The target is a hydrogenase maturation protease from Actinomycetota.

Target sequence: MTGEVLVGGIGLPWLRDLDFGTKFIERVENLPWPEGVLLEDLSYAAHRVLHRLQEIVPSKVVLVGAMPRDVDPPGTVRRYRLDLTPPPPEEVHDRLSESVGGIIDLDHTLAVVRYWQALPVDTTVIEVEPEDRAFGLGFSDPVEQAVEEVLRLVREEVGVTGVPG

Starting binder sequence: MNEEAKIRILALFDEAIRRASPESKRELQEDLHERVKDKPPEEVIEAIFDTVDEYNRRNPEDPPIVLSEEIIARMRAYLEEQ

A model of the two together, with the target as the first chain:
Amino acid sequence: MTGEVLVGGIGLPWLRDLDFGTKFIERVENLPWPEGVLLEDLSYAAHRVLHRLQEIVPSKVVLVGAMPRDVDPPGTVRRYRLDLTPPPPEEVHDRLSESVGGIIDLDHTLAVVRYWQALPVDTTVIEVEPEDRAFGLGFSDPVEQAVEEVLRLVREEVGVTGVPG
Amino acid sequence: MNEEAKIRILALFDEAIRRASPESKRELQEDLHERVKDKPPEEVIEAIFDTVDEYNRRNPEDPPIVLSEEIIARMRAYLEEQ
């Protein structure tokens, strides 16, 4: 498992654009990817994310999801290296208490997995600014239009020219 | 308040079908959405059973979708919390 790159989608099912991570992985997982790249839906519970990270022990993680920051137009794509500084224990406790039934958003997942120090130094987050957060299925137009850019960034992160080996 | 329970129950449905093919997941989700879009949370679990039963009937060549007792219990717990 050494040297694998994990591309994980984190979404909130049944909340339209907020389910971007789940639906993005579903849409692209059957496309050709370099050897050693794993694409997975990580949406369900922070403990599941932790368990997968402990099984894979990836050299790189790319996390994909929608997260409202409310400072950019809908459909804006943001890419950043995750700060691995662990959050305070009180924040983690509060986040875990909130996850009744296992529904967690990107920020919730990030707080928990940072606390457990399960992520490699090379962890990147790719976020989309949502427009429609209502109950339902499917993306708004600006989030739908963002899919191609997110795919391009994921390919860049996993080495379009960097075939393992 | 009632919408939160509905969304949480529906997320458990998505978890239950997560290993199905993308095509199967889309069929299940779209059918369920039509059954529940105007329904209160109390009616969602029955709609989930109806959706799964209809899917399995229409797709006898596929492995059947089966909801585990644990997932069903978690769905009912959300309904009782409201």

All structures and binding effects described here are computed predictions, not laboratory measurements.

The first design, I7->P/L32->P, replaces binder residues that rest against target L15 and W14, respectively. The modelled interaction gets much weaker, and no reliable bound arrangement emerges. Proline lacks a backbone NH, so placing it in both helix 1 and helix 2 probably disrupts the binding surface.

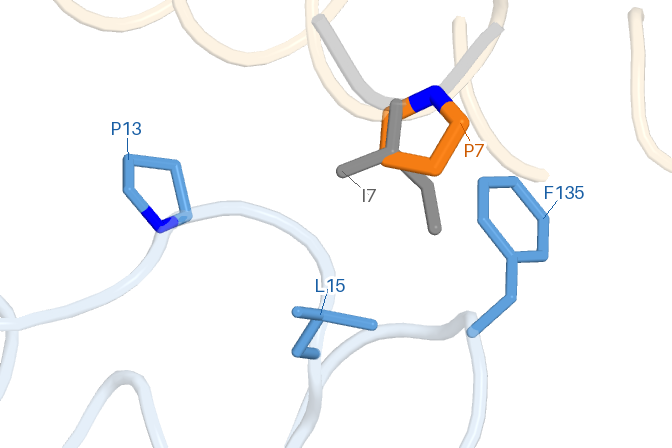
I7->P, overlaid on the earlier design's pose near target P13, L15 and F135, with the old side chain gray, the new one orange and target residues blue. Throughout, dashed lines are the polar contacts of just the one model drawn; the text counts only contacts that most of the models share.

Again from the starting sequence, L12->V/Q29->H changes a residue with no lasting target contact and one that leans on target W14. Computed binding goes down. H29 still meets W14, but binder A11 and D14 lose packing, and binder K25 loses its salt bridge to target E26. A rigid ring at 29, or valine's poorer fit in a helix, may shift the binder.

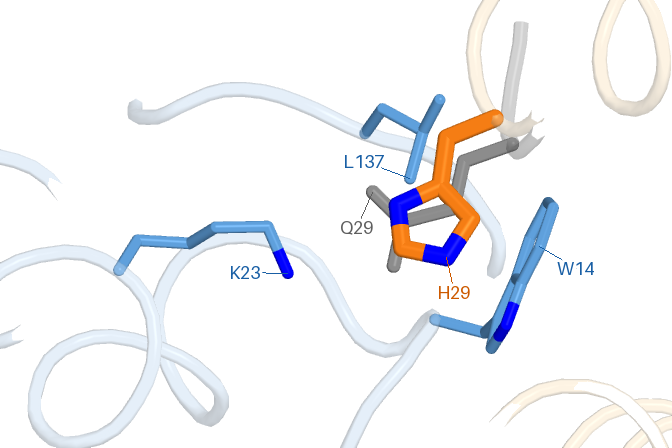
Q29->H with target W14, K23 and L137.

In F13->Y/P22->V, the original residues only graze target W14 and N30, respectively. This design underperforms in silico. Y13 settles against W14, but V22 has no stable partner, and binder A11 loses target P13. These contacts do not reveal which substitution is responsible.

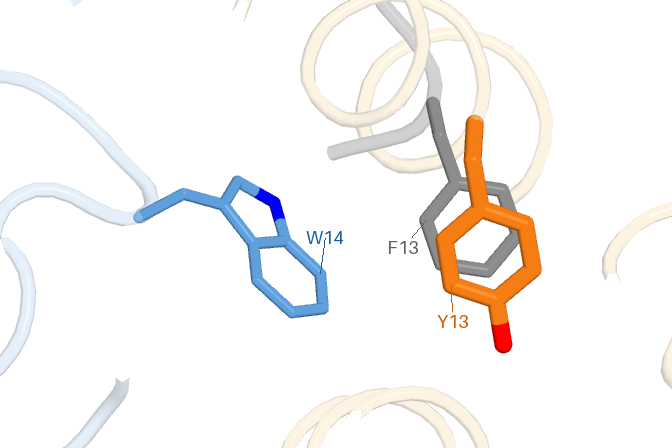
F13->Y beside target W14.

P22->A/Y78->V revisits that proline and removes a helix 4 tyrosine that lies against target G101 and hydrogen-bonds to its backbone. The pair is predicted to be neutral, and the parent sequence stays. A22 brushes target E26 and V78 loses touch with the target, suggesting that the G101 contact is dispensable.

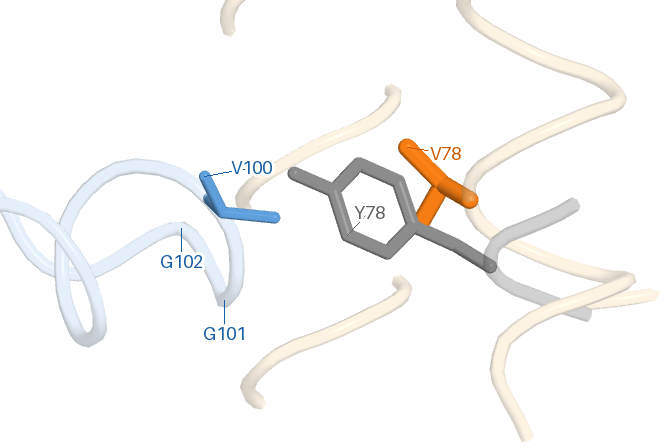
Y78->V near target V100, G101 and G102.

L10->W/A11->Q alters neighbors in helix 1. L10 sits against target W14 and F135, with a backbone hydrogen bond to W14, while A11 touches target P13 and I103. Computed binding falls sharply, leaving no trustworthy pose. Tryptophan may be too large for the space leucine fills, though both substitutions add bulk.

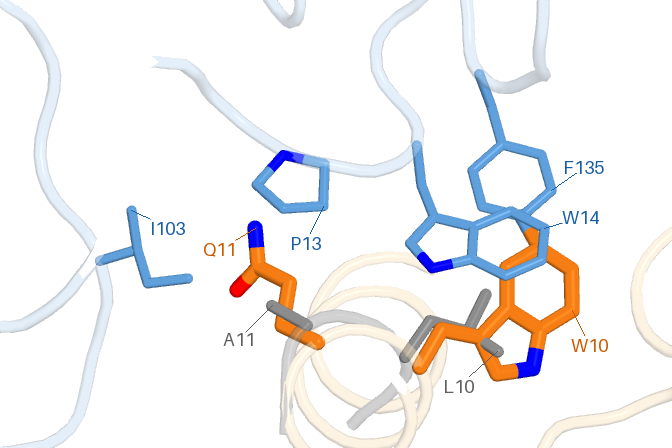
L10->W/A11->Q with target P13, W14, I103 and F135.

With I7->T/K25->E, the binder changes its contact with target L15 and the lysine paired with target E26. The modelled interaction gets weaker. T7 still reaches L15, but E25 puts a negative charge beside E26, which pairs with binder R18 instead. Binder H33 also loses target L137. Repulsion is a plausible cause, as is the smaller nonpolar surface at 7.

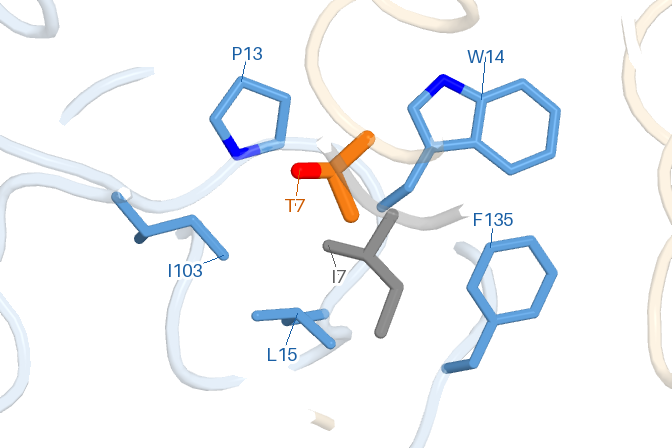
I7->T among target P13, W14, L15, I103 and F135.

A11->Q/H33->Y replaces the alanine touching target P13 and I103, and the helix 2 histidine lying against target W14, F135, G136 and L137. It outperforms the starting binder in silico and becomes the parent sequence. Q11 keeps P13 and hydrogen-bonds to its backbone, although it and binder R8 no longer touch I103. Y33 retains all of the histidine's partners, and its larger ring may cover this nonpolar patch better. Either substitution could supply the gain. Since Q11 is accommodated here, L10->W looks the likelier problem in the earlier pairing.

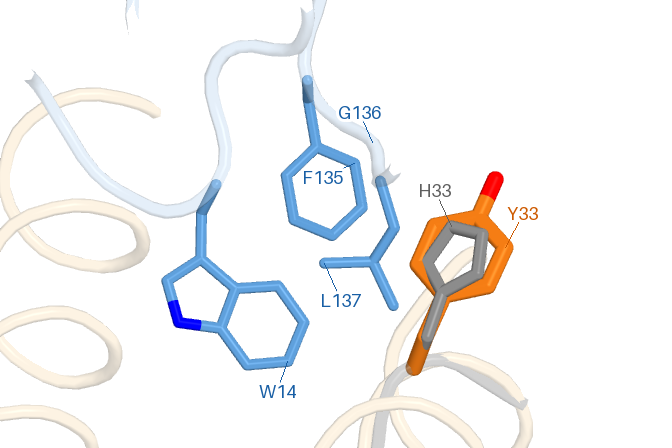
H33->Y with target W14, F135, G136 and L137.

On this background comes D14->S/Q29->S. Binder D14 touches target P13 and W14 and hydrogen-bonds to the latter, while Q29 contacts target W14 and L137. Computed binding goes up, and both serines join the parent sequence. S14 preserves the aspartate's contacts, S29 keeps W14, and binder E15 gains a salt bridge to target R48. Smaller side chains may let the helices settle around W14. Removing a charge that lay near target D19 in the starting complex could also help.

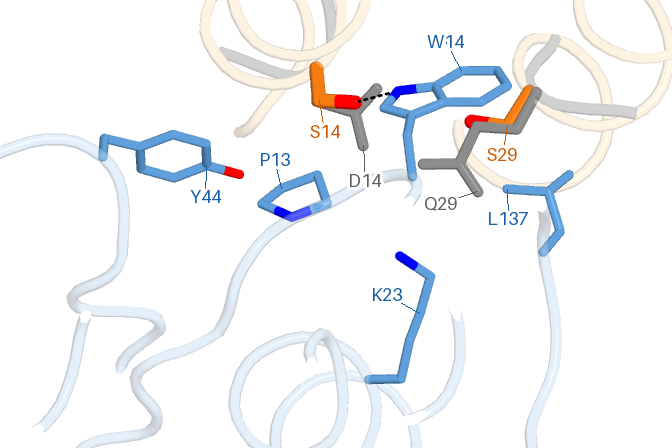
D14->S/Q29->S with target P13, W14, K23, Y44 and L137.

E15->K/P22->N changes the glutamate that pairs with target R48 and rests on target Y44, plus a proline now skimming target E26, E29 and N30. The prediction is strongly deleterious. K15 moves to target I104, and N22 hydrogen-bonds to target E29. Binder L10 loses its hydrogen bond to W14, and Q11 its packing on P13. Reversing the charge that faces R48 probably displaces helix 1.

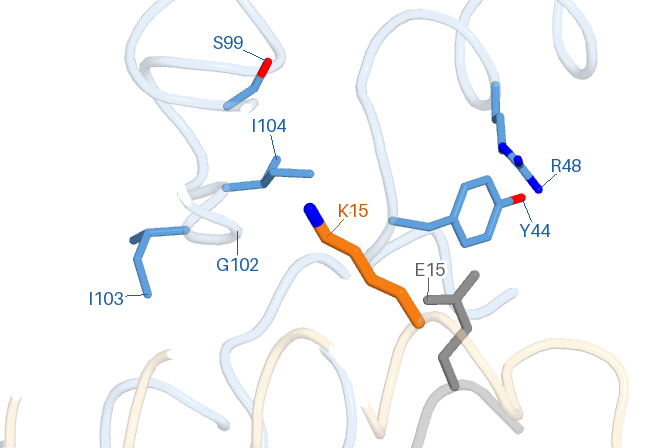
E15->K with target Y44, R48, S99, G102, I103 and I104.

In K25->A/K37->F, the first lysine lies along target E26 and forms a salt bridge with it, while the second, in a loop, just reaches target F135. The modelled interaction gets far weaker. A25 makes no lasting contact, F37 gains no better hold on F135, and binder I7, S14 and E15 all lose packing. Together with K25->E, this suggests that the E26 pairing helps position the binder.

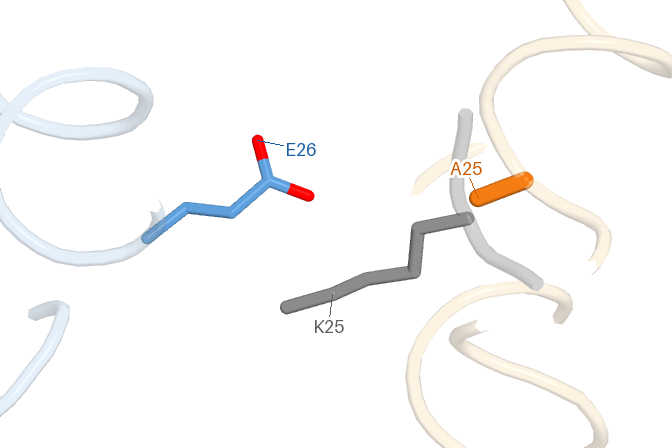
K25->A opposite target E26.

R8->F/R26->N swaps two binder arginines, neither of which consistently touches the target. Computed binding is essentially unchanged, so neither substitution is kept. F8 lies against target G101 and G102, binder E3 picks up target F135, and N26 remains unengaged. As with Y78, contact near these glycines seems to count for little.

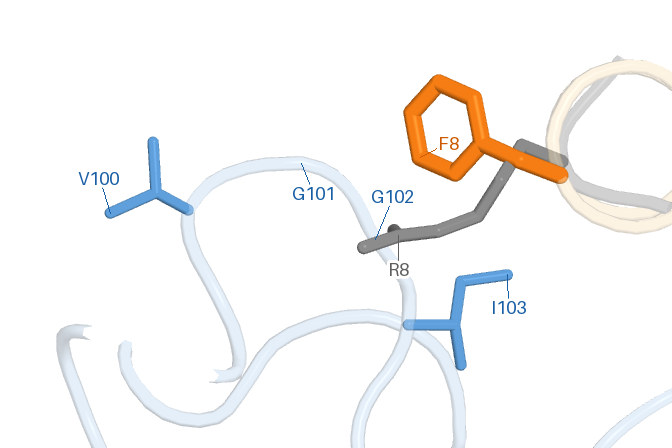
R8->F near target V100, G101, G102 and I103.

L10->Y/V36->M returns to the leucine against target W14 and F135, and changes a helix 2 valine at the fringe of F135. It underperforms severely in silico, with no dependable complex. Both aromatic replacements at 10 have now accompanied this result, pointing to a tight size limit, though M36 may contribute.

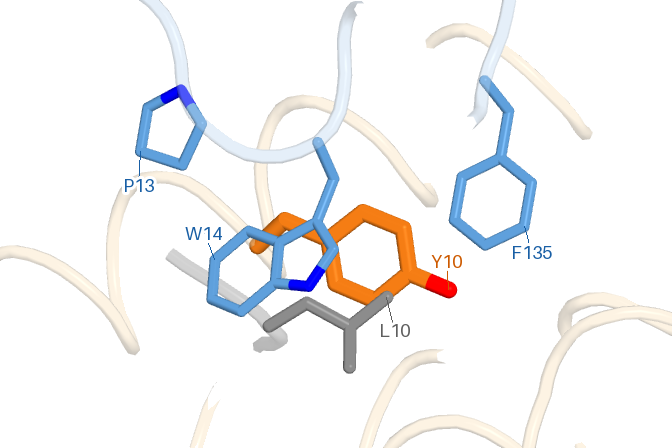
L10->Y with target P13, W14 and F135.

The conservative pair R8->K/S29->T changes the unengaged arginine and the serine touching target W14. The predicted effect is neutral, and the parent sequence stands. K8 finds no partner, while T29 contacts both W14 and target L137. There appears to be room for an extra methyl group at 29, but little reward for it.

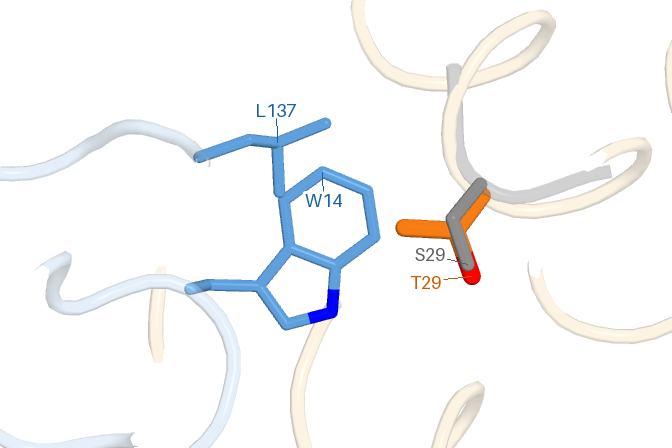
S29->T beside target W14 and L137.

E4->V/F13->Y substitutes two helix 1 residues with no persistent target contact in the parent sequence. Computed binding holds about level, and the design is not adopted. V4 stays clear of the target, while Y13 again meets target W14. Tyrosine therefore seems tolerable at 13, casting some suspicion on V22 in the earlier pairing.

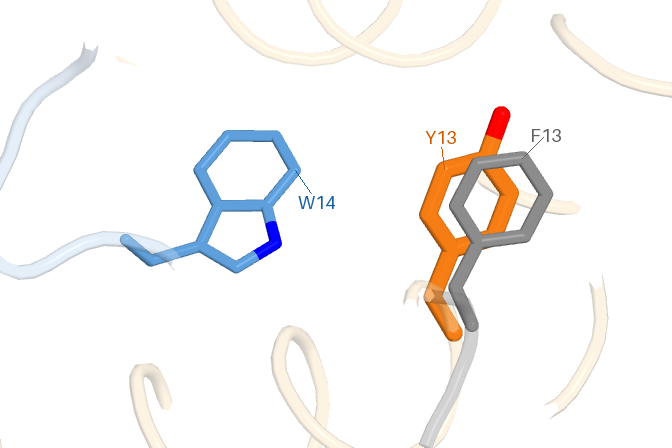
F13->Y next to target W14.

R18->F/S29->F replaces a loop arginine that rests on target Y44, close to the like charge of target R48, and the serine beside target W14. The modelled interaction weakens greatly. F18 contacts Y44 and R48, and F29 still meets W14, but binder Q11, E15 and K25 lose packing on their partners. As with histidine, a ring at 29 may push the binder out of place, outweighing any relief of repulsion at 18.

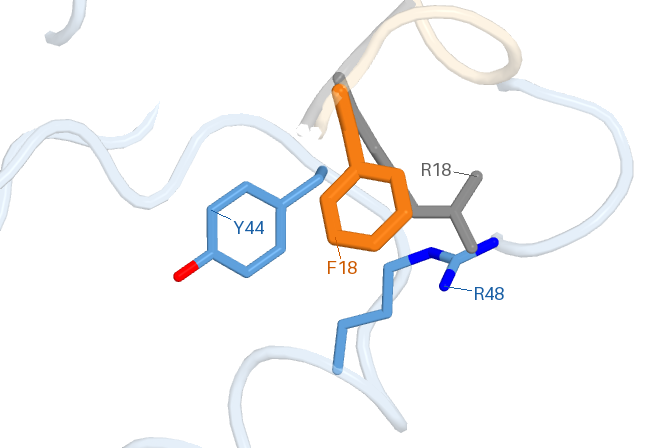
R18->F near target Y44 and R48, with the old binder overlaid on the new pose.

K6->F/Y33->S changes the lysine lying on target F135 and the tyrosine spanning target W14, F135, G136 and L137. Computed binding drops steeply. F6 maintains the F135 contact, whereas S33 only grazes W14 and L137. Losing the ring that covers this patch is the likeliest explanation.

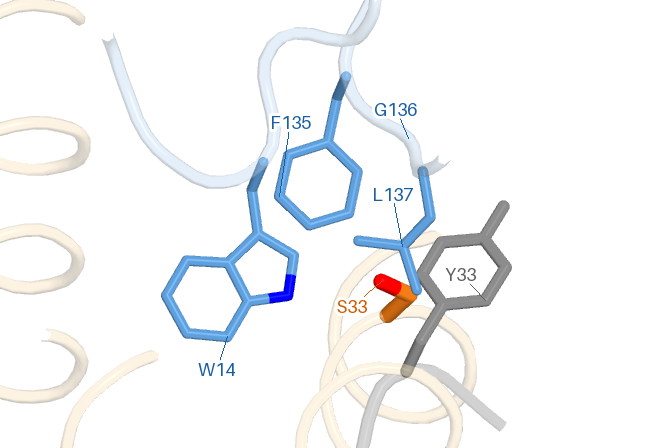
Y33->S with target W14, F135, G136 and L137.

F13->Y/L32->F combines the tyrosine substitution, at a position with no stable target contact, with a change to the helix 2 leucine against target W14. It is predicted to be highly deleterious. Y13 merely brushes W14, F32 does not engage the target, and binder S29 also loses W14. Because Y13 was tolerated on this same parent sequence, the bulkier F32 is the main suspect.

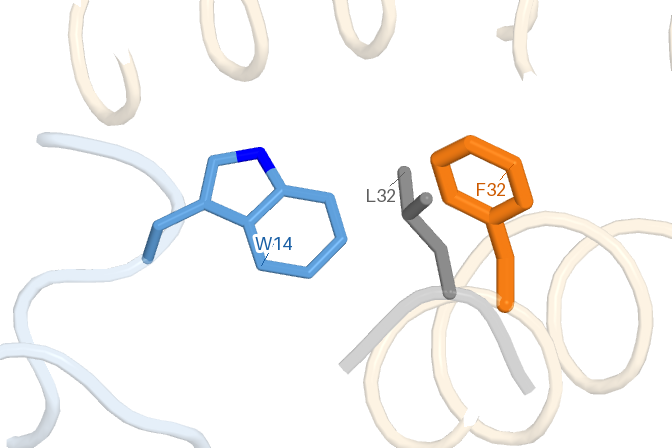
L32->F near target W14.

The best design overall carries A11->Q/D14->S/Q29->S/H33->Y. It far outperforms the starting binder in silico, and its interface is predicted with confidence.

Final binder sequence: MNEEAKIRILQLFSEAIRRASPESKRELSEDLYERVKDKPPEEVIEAIFDTVDEYNRRNPEDPPIVLSEEIIARMRAYLEEQ

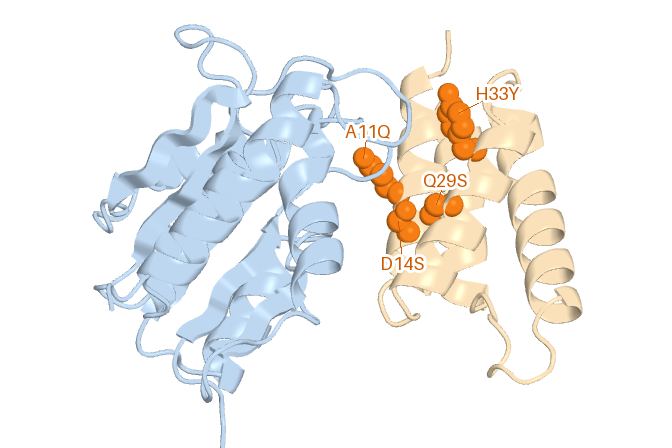
The final complex, with the target pale blue, the binder pale orange and the substituted side chains as orange spheres.

For this target, the predictions favor a close fit around W14 and the F135–L137 loop. That means leucines at binder positions 10 and 32, a broad aromatic such as tyrosine at 33, and a small residue, serine or threonine, at 29. Along helix 1, K6 and I7 cover target F135, with I7 also reaching L15, while Q11 and S14 provide hydrogen bonds to the target's P13 backbone and W14. Complementary charges complete the interface: binder E15 with target R48, and binder K25 with target E26.

The predictions disfavor prolines within the contacting helices, rings at 10, 29 or 32, a small side chain at 33, and loss of either salt bridge. Extra contact near target G101 offers little. Because every design changes two residues, these preferences for individual positions remain inferences.